Scientist: How does a minibinder grip a helical surface where small greasy patches lie among arginines, lysines and acidic side chains? The target is a bacterial DUF86 domain-containing protein.

Target: MTTAPKVWARLEFLVRVVRKECRHLLTTNARLFDGGLDLEQLRRLEETPDTAERVEAFVGRFGRLQDTVGDKLLPLLLALLGEKAGSAIDNLDLAERLGWIESTEDWMTMRNLRNQMVHEYVEDMQIFHEALWSGHRFVSRLTGSAENMLNEIERRNAER

Starting binder: MEFDVERLADSLEKNGRFDGLIDVLNYKTDDLEEDYEQVKKMYKILKKKYKELKKNGELTPNEIEPLRIVLLDLKEQVDELKEEIEFEESQ

Backbone model:
């Protein structure tokens, strides 16, 4: 099946966007976590604007990459392969079968963590701290899933 | 049903709950230019409301962080959507 030029143009753009988002997330991940991030630092974010900005960037970039991959890249890549578009869950299940993500369950866990990191309050800083560290531990899975899809696109592009 | 970012901005002041912020993060359609215009509008309105609430001392620390996270995401979305539109127009 011949893929429309518009689909390939959009895929090429998304490859560049996703690579940039991966780099930005990995940079922020290192800046925020490499020196440790303890609960007391989070309780003092009003007094430490540099740390607050790193937290904001990490949460934003974690969520941004997941949204771009799950809502834009994945459906378009499936369309390239001739797959019927399904629900978001159907698309994730197929991505798991194709080996692009480790599991739909992991993906939904990452989504829930992102929502927690957006909604946590100062009095819930222990939960926020746990969610940040859990997100940190998911970074390699999230970027790895993105890279699997990018590699699939580039392999197919080379064979056109 | 269209997303009403003005209603969301007004609710930030009145009910202390930010359920609509997740809806802002998840906004998309099948129309690239509509997405760009809507995300740009959401960014402008929410940033203006954020500045008003912060200046008036009406945001607690708990309310500041989620809103700043959403504003950062919207700003990046505007920039990326603009680049995508320019890329497609160059094809």
């Amino acid at each position: 099946m011949t893929t429309a030029p518009k689909v390939w143009a959009r895929l090429e753009f998304l490859v560049r966007v996703v690579r940039k988002e991966c780099r930005h997330l990995l940079t922020t991940n290192a800046r925020l976590f490499d020196g440790g991030l303890d609960l007391e630092q989070l309780r003092r974010l009003e007094e430490t604007p540099d740390t607050a900005e790193r937290v904001e960037a990490f949460v934003g970039r974690f969520g941004r990459l997941q949204d771009t991959v799950g809502d834009k890249l994945l459906p378009l890549l499936l369309a390239l392969l001739g797959e019927k578009a399904g629900s978001a869950i159907d698309n994730l299940d197929l991505a798991e079968r194709l080996g692009w993500i480790e599991s739909t369950e992991d993906w939904m866990t990452m989504r829930n963590l992102r929502n927690q990191m957006v909604h946590e309050y100062v009095e819930d800083m222990q939960i926020f701290h746990e969610a940040l560290w859990s997100g940190h531990r998911f970074v390699s899975r999230l970027t790895g899933s993105a890279e699997n899809m990018l590699n699939e696109i580039e392999r197919r592009n080379a064979e056109r | 049903m269209e997303f009403d970012v003005e209603r969301l901005a007004d609710s930030l002041e009145k009910n202390g709950r930010f359920d609509g912020l997740i809806d802002v993060l998840n906004y998309k359609t099948d129309d690239l230019e509509e997405d760009y215009e809507q995300v740009k509008k959401m960014y402008k309105i929410l940033k203006k409301k954020y500045k008003e609430l912060k200046k008036n001392g009406e945001l607690t620390p708990n309310e500041i962080e989620p809103l700043r996270i959403v504003l950062l995401d919207l700003k990046e979305q505007v920039d990326e959507l603009k680049e995508e539109i320019e890329f497609e127009e160059s094809q």

Colleague: It has to accommodate both kinds of chemistry. All structures and binding outcomes here are predicted, not measured.

Scientist: Does pairing Ile22His with Glu84Gln in the binder improve binding, or is it a liability?

Colleague: It's a large predicted liability. Ile22 in helix 2 rests against target Asn115, Val118 and His119, while Glu84 in helix 4 salt-bridges target Arg10 and touches its Phe13. The variant has no reliable placement, and either loss could be responsible.

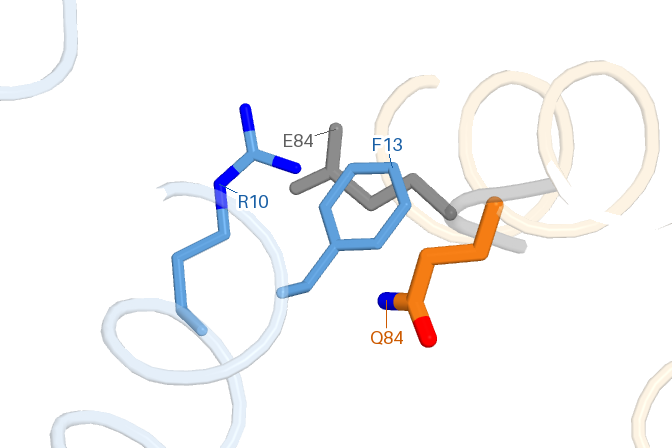
Glu84Gln near target Arg10 and Phe13, with the old side chain gray, the new orange and target residues blue. Throughout, dashed lines are the polar contacts of just the one model drawn; the text counts only contacts that most of the models share.

Scientist: Does Glu83Ile show enhanced affinity over the incumbent, still our starting design?

Colleague: No, predicted affinity is greatly diminished, with no dependable pose. Glu83 in helix 4 lies against target Phe13 and pairs with target Lys20, a salt bridge isoleucine cannot make.

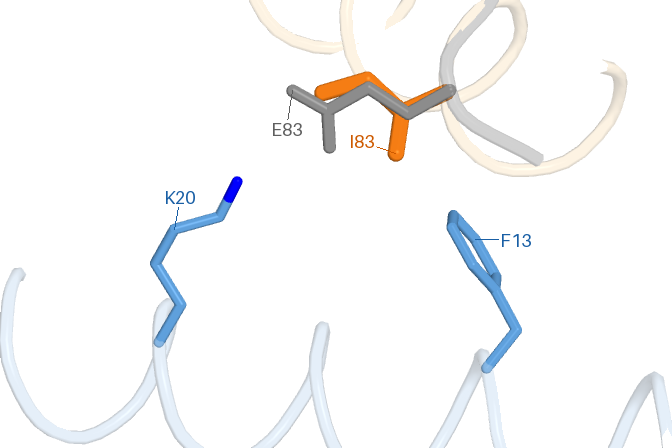
Glu83Ile overlaid on the earlier pose, beside target Phe13 and Lys20.

Scientist: How's binding affected by Asp19Asn with Asn62His?

Colleague: Very negatively in the prediction, and docking becomes uncertain. Asp19 in helix 2 only grazes target His119, whereas Asn62 in helix 4 hydrogen-bonds to the backbone of target Val122. Histidine may disrupt that bond, but the replacements aren't separated.

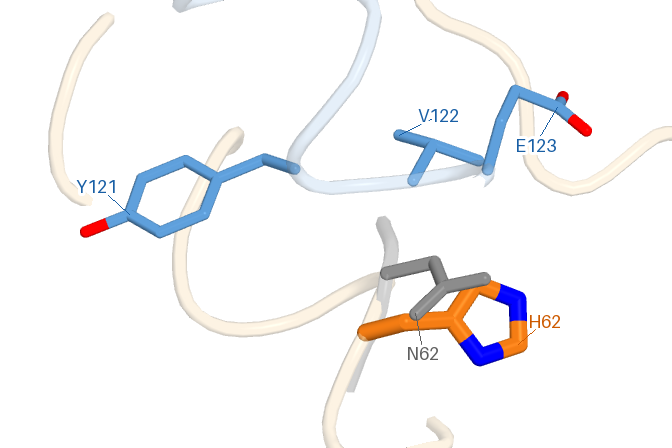
Asn62His near target Tyr121, Val122 and Glu123.

Scientist: Does Arg68Phe help or hurt?

Colleague: It hurts predicted binding badly, leaving no trustworthy pose. Arg68 in helix 4 lies along target Glu56 and salt-bridges it. A neutral ring presumably makes a poor partner for that carboxylate.

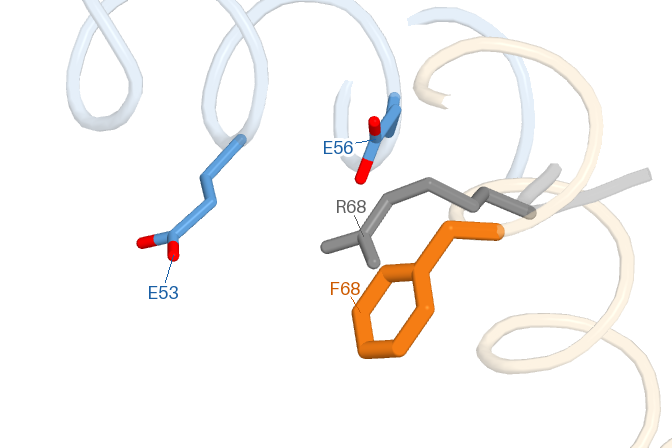
Arg68Phe overlaid on the earlier pose, near target Glu53 and Glu56.

Scientist: Is affinity enhanced by Leu25Phe with Asp73Asn?

Colleague: No, it's expected to fall sharply. Leu25 in helix 2 leans on target Arg114, and Asp73 in helix 4 pairs with target Arg64. Added bulk or lost charge could matter, but the complex is too uncertain to say which.

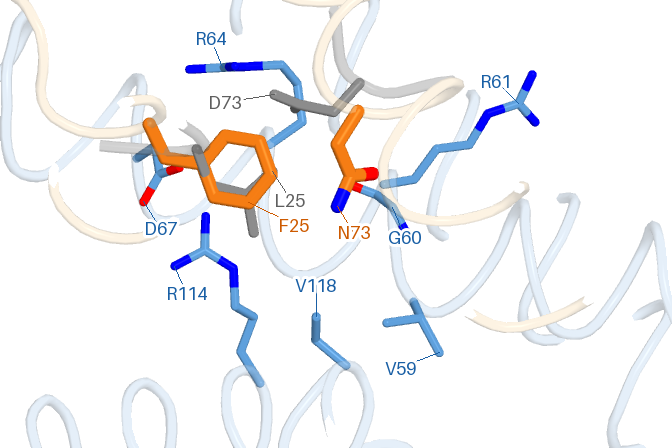
Leu25Phe and Asp73Asn overlaid on the earlier pose, near target Arg64, Asp67, Arg114 and Val118.

Scientist: What does Phe87Leu do to binding?

Colleague: It weakens predicted binding. Phe87, late in helix 4, covers target Ala9 and Phe13. Leucine yields no convincing pose, perhaps because this patch suits a broad aromatic ring.

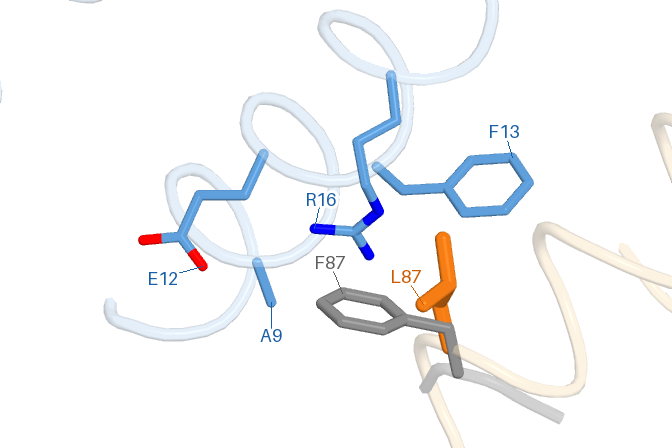
Phe87Leu overlaid on the earlier pose, beside target Ala9 and Phe13.

Scientist: Is Phe18Ile with Phe87Val an improvement or a liability?

Colleague: A predicted liability, again without a settled placement. Phe18 in helix 2 merely brushes target His119. Losing the ring at binder position 87 fits the leucine result, although Phe18Ile may contribute.

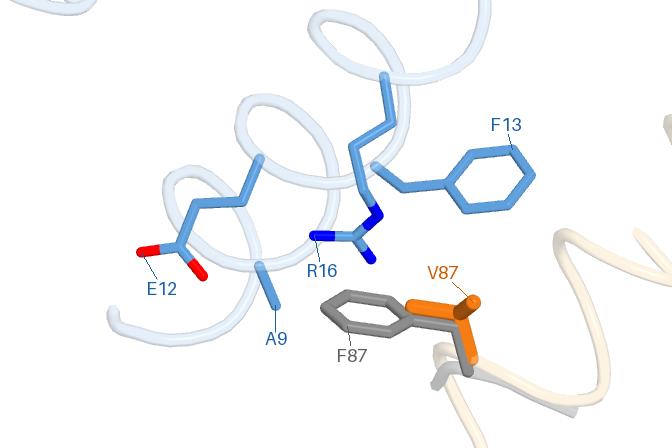
Phe87Val overlaid on the earlier pose, beside target Ala9 and Phe13.

Scientist: Does Glu80Asp enhance affinity?

Colleague: No, computed affinity is much diminished and the pose is unreliable. Glu80 in helix 4 sits near the like charge of target Glu21. Aspartate keeps the charge on a shorter chain, and that contact doesn't explain the loss.

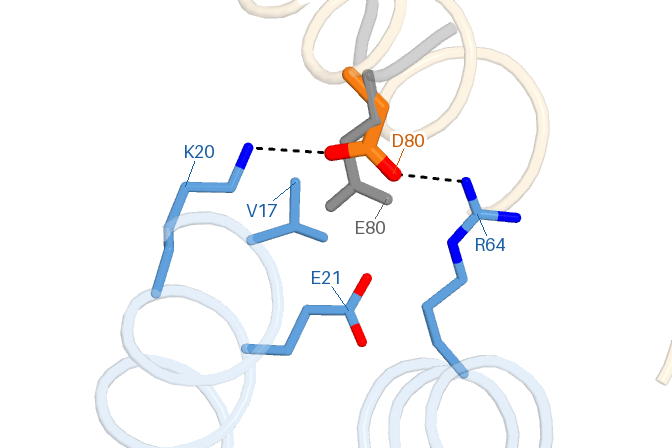
Glu80Asp among target Val17, Lys20, Glu21 and Arg64.

Scientist: How's binding affected by Glu88Leu?

Colleague: Positively, by prediction, so this variant becomes the incumbent. Glu88, near the end of helix 4, hardly reaches target Arg10. Leucine nestles against target Ala9 and Arg10, plausibly extending the nonpolar contact beside binder Phe87. Elsewhere, binder Glu80 gains a salt bridge to target Lys20, though binder Asp73 nears the like charge of target Asp67 and binder Asn62 loses its packing against target Val122.

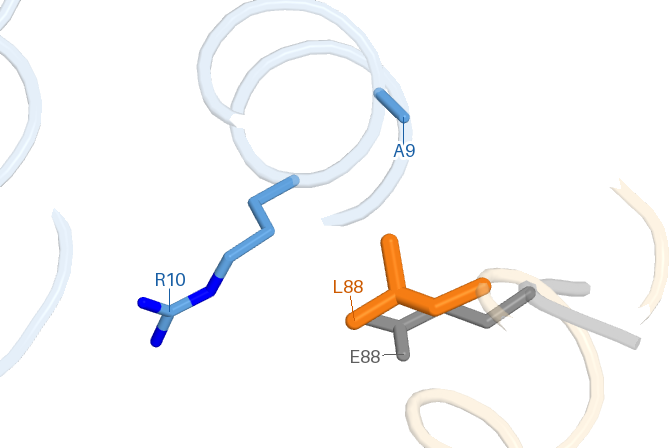
Glu88Leu beside target Ala9 and Arg10.

Scientist: Does Ile69Arg improve on that, or set it back?

Colleague: It's a major predicted setback, with no credible docking. Ile69 in helix 4 fits against target Glu56, Val59 and Tyr121. Despite the nearby acid, this partly greasy spot probably accommodates a long, charged side chain poorly.

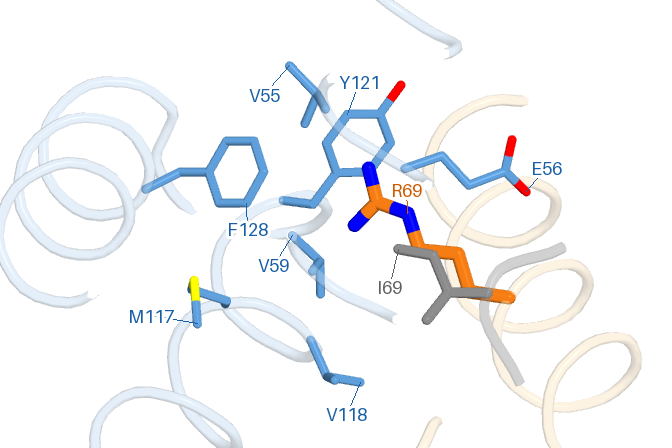
Ile69Arg near target Glu56, Val59, Val118 and Tyr121.

Scientist: Does Lys28Asn with Leu88Phe show enhanced affinity over the incumbent?

Colleague: No, modelled affinity is far lower. The binder's loop residue Lys28 rests on target Asp71, whereas asparagine only skims target Lys72. Phe88 scarcely reaches target Ala9 and Phe13, giving up leucine's packing. The pose shifts, bringing binder Phe87 against target Arg16 and breaking binder Glu80's bridge to target Lys20. Neither replacement can be blamed alone.

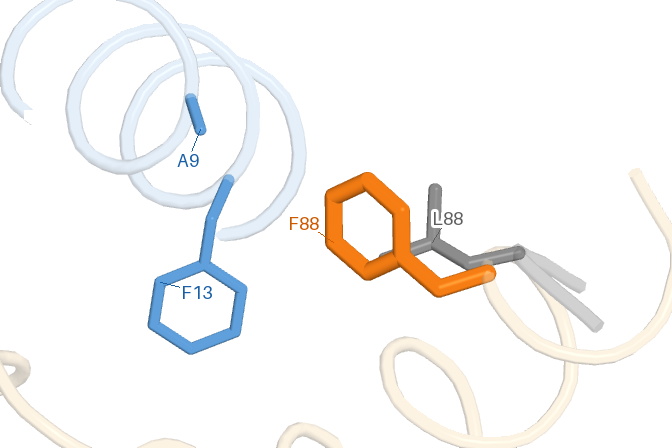
Leu88Phe near target Ala9 and Phe13, with the old binder overlaid on the new pose.

Scientist: How does binding respond to Pro66Ala?

Colleague: It's predicted to strengthen, and Ala66 joins Leu88 in the incumbent. Pro66 presses on target Tyr121, while alanine only grazes target Val118, Tyr121 and Val122. However, binder Asn62 gains a hydrogen bond to target Tyr121's backbone and binder Glu63 meets target Val122, though binder Gln91 leaves target Ala9. Removing proline may let the early part of helix 4 settle better.

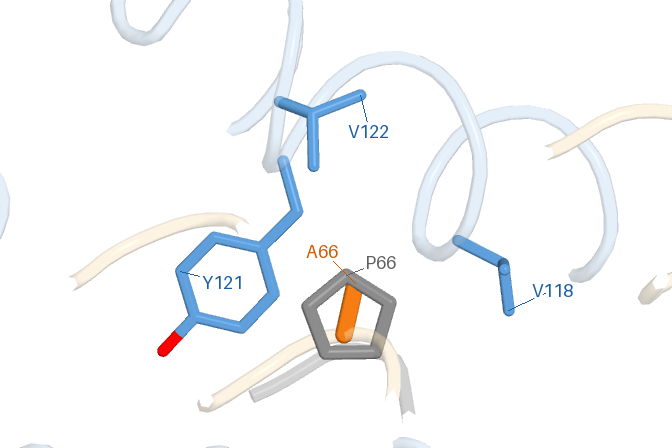
Pro66Ala beside target Val118, Tyr121 and Val122.

Scientist: Does Asn62Tyr with Glu65Gly improve binding, or is it a liability?

Colleague: It improves predicted binding, and both carry forward. Tyr62 trades asparagine's hydrogen bond for bonds to the backbone of target Leu42 and Arg43, and lies against target Leu45, Tyr121, Val122 and Met125. Gly65, also in helix 4, gives up packing against target Glu56 and Tyr121 but removes a negative charge beside that acid. Binder Asn26 gains a hydrogen bond to target Arg114, while binder Ile69 loses its packing against target Tyr121. Either replacement could explain the gain.

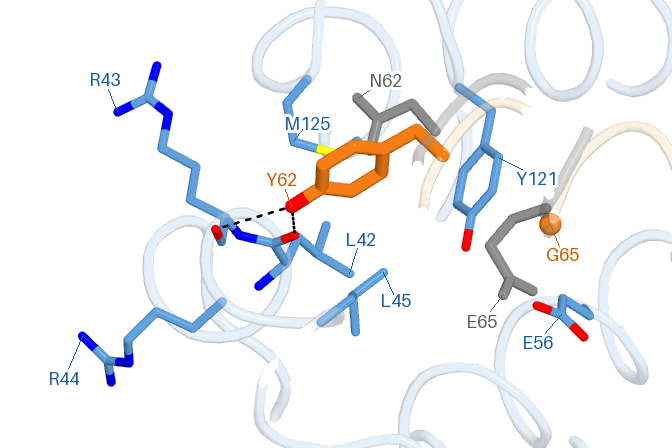
Asn62Tyr and Glu65Gly near target Leu42, Arg43, Leu45, Glu56, Tyr121 and Met125.

Scientist: Is affinity enhanced by Thr29Gly with Glu76Ile?

Colleague: Yes, computed affinity is enhanced, and the incumbent takes both. Loop position 29 makes no consistent target contact either way. In helix 4, Glu76 by now only brushes target Arg64, whereas isoleucine sits against it, perhaps along its hydrocarbon stem. Binder Leu72 also picks up contact with target Ala57. An indirect contribution from glycine remains possible.

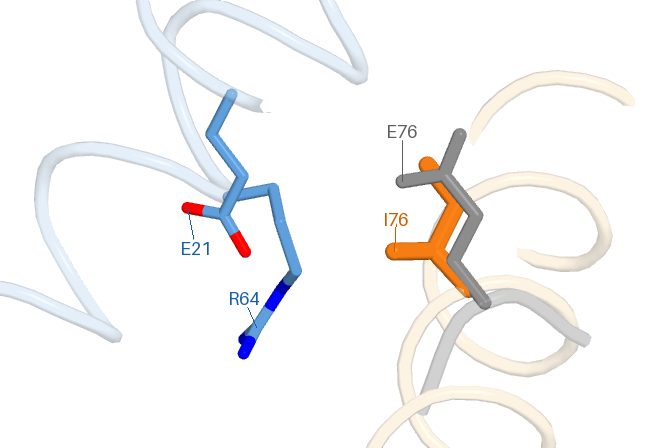
Glu76Ile near target Glu21 and Arg64.

Scientist: How's binding affected by Asn26Asp?

Colleague: It isn't, really, in the prediction, so Asn26 stays. This helix 2 residue exchanges its hydrogen bond to target Arg114 for salt bridges with target Arg111 and Arg114. The cost of stripping water from the charges may offset the attraction.

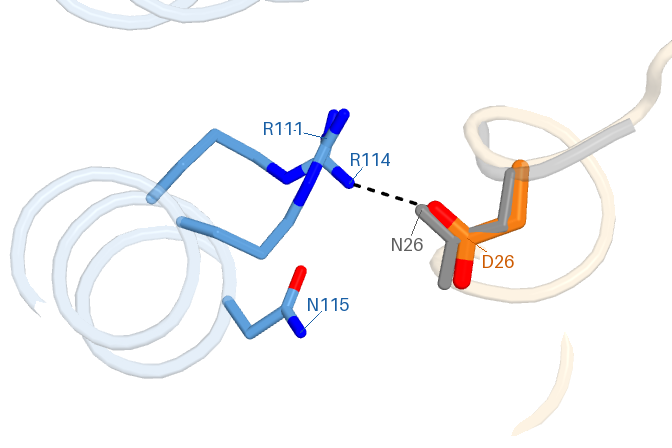
Asn26Asp beside target Arg111, Arg114 and Asn115.

Scientist: Does the reversion Tyr62Asn help or hurt?

Colleague: Neither; it's predicted to be about neutral, and Tyr62 stays. Asparagine gives up tyrosine's broad contacts but bonds to target Tyr121's backbone again. Binder Glu63 and Ile69 regain target Val122 and Tyr121 respectively, while binder Leu72 loses target Ala57. Tyrosine therefore looks dispensable here, suggesting that Glu65Gly mattered in the earlier pair.

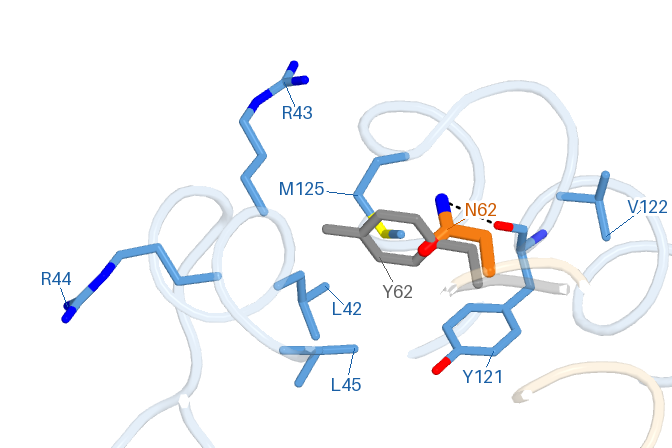
Tyr62Asn near target Leu42, Arg43, Leu45, Tyr121, Val122 and Met125.

Scientist: Which design comes out best overall?

Colleague: The one carrying Thr29Gly, Asn62Tyr, Glu65Gly, Pro66Ala, Glu76Ile and Glu88Leu. It has a confidently modelled interface and is predicted to bind far better than the start.

Its sequence: MEFDVERLADSLEKNGRFDGLIDVLNYKGDDLEEDYEQVKKMYKILKKKYKELKKNGELTPYEIGALRIVLLDLKIQVDELKEEIEFLESQ

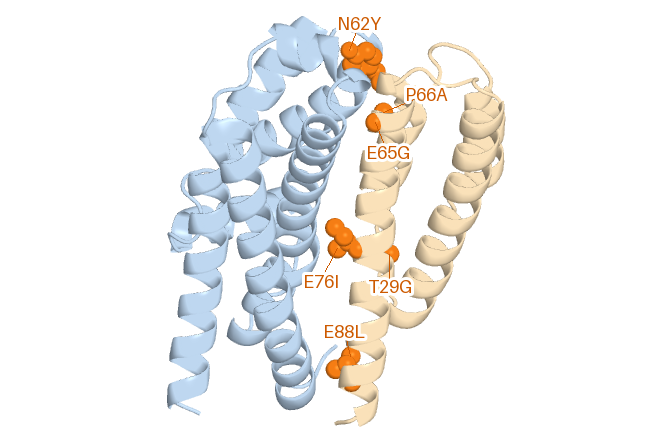
The final complex, with the target pale blue, the binder pale orange and side chains that differ from the start as orange spheres.

Scientist: So what does this target want from a binder?

Colleague: The predictions favor an interface carried by helix 4, with nonpolar side chains at particular spots: Ile69 against target Val59, and aromatic Phe87 with Leu88 around target Ala9, Arg10 and Phe13. They also favor keeping Arg68 opposite target Glu56, and glutamate at binder positions 80 and 83. Alanine is preferred to proline at binder position 66, while 62 accepts tyrosine or asparagine, both bonding to target backbone.

Support is less direct, coming from paired replacements, for the binder's aliphatic Ile22, Leu25 and Ile76, its small Gly65, and its Lys28, Asp73 and Glu84, which pair with target Asp71, Arg64 and Arg10 respectively.

In the binder, the predictions argue against arginine at 69, shortening Glu80, removing the ring at 87, or swapping the charges at 68 and 83 for greasy side chains. Nor do they necessarily reward extra salt bridges, as Asn26Asp shows.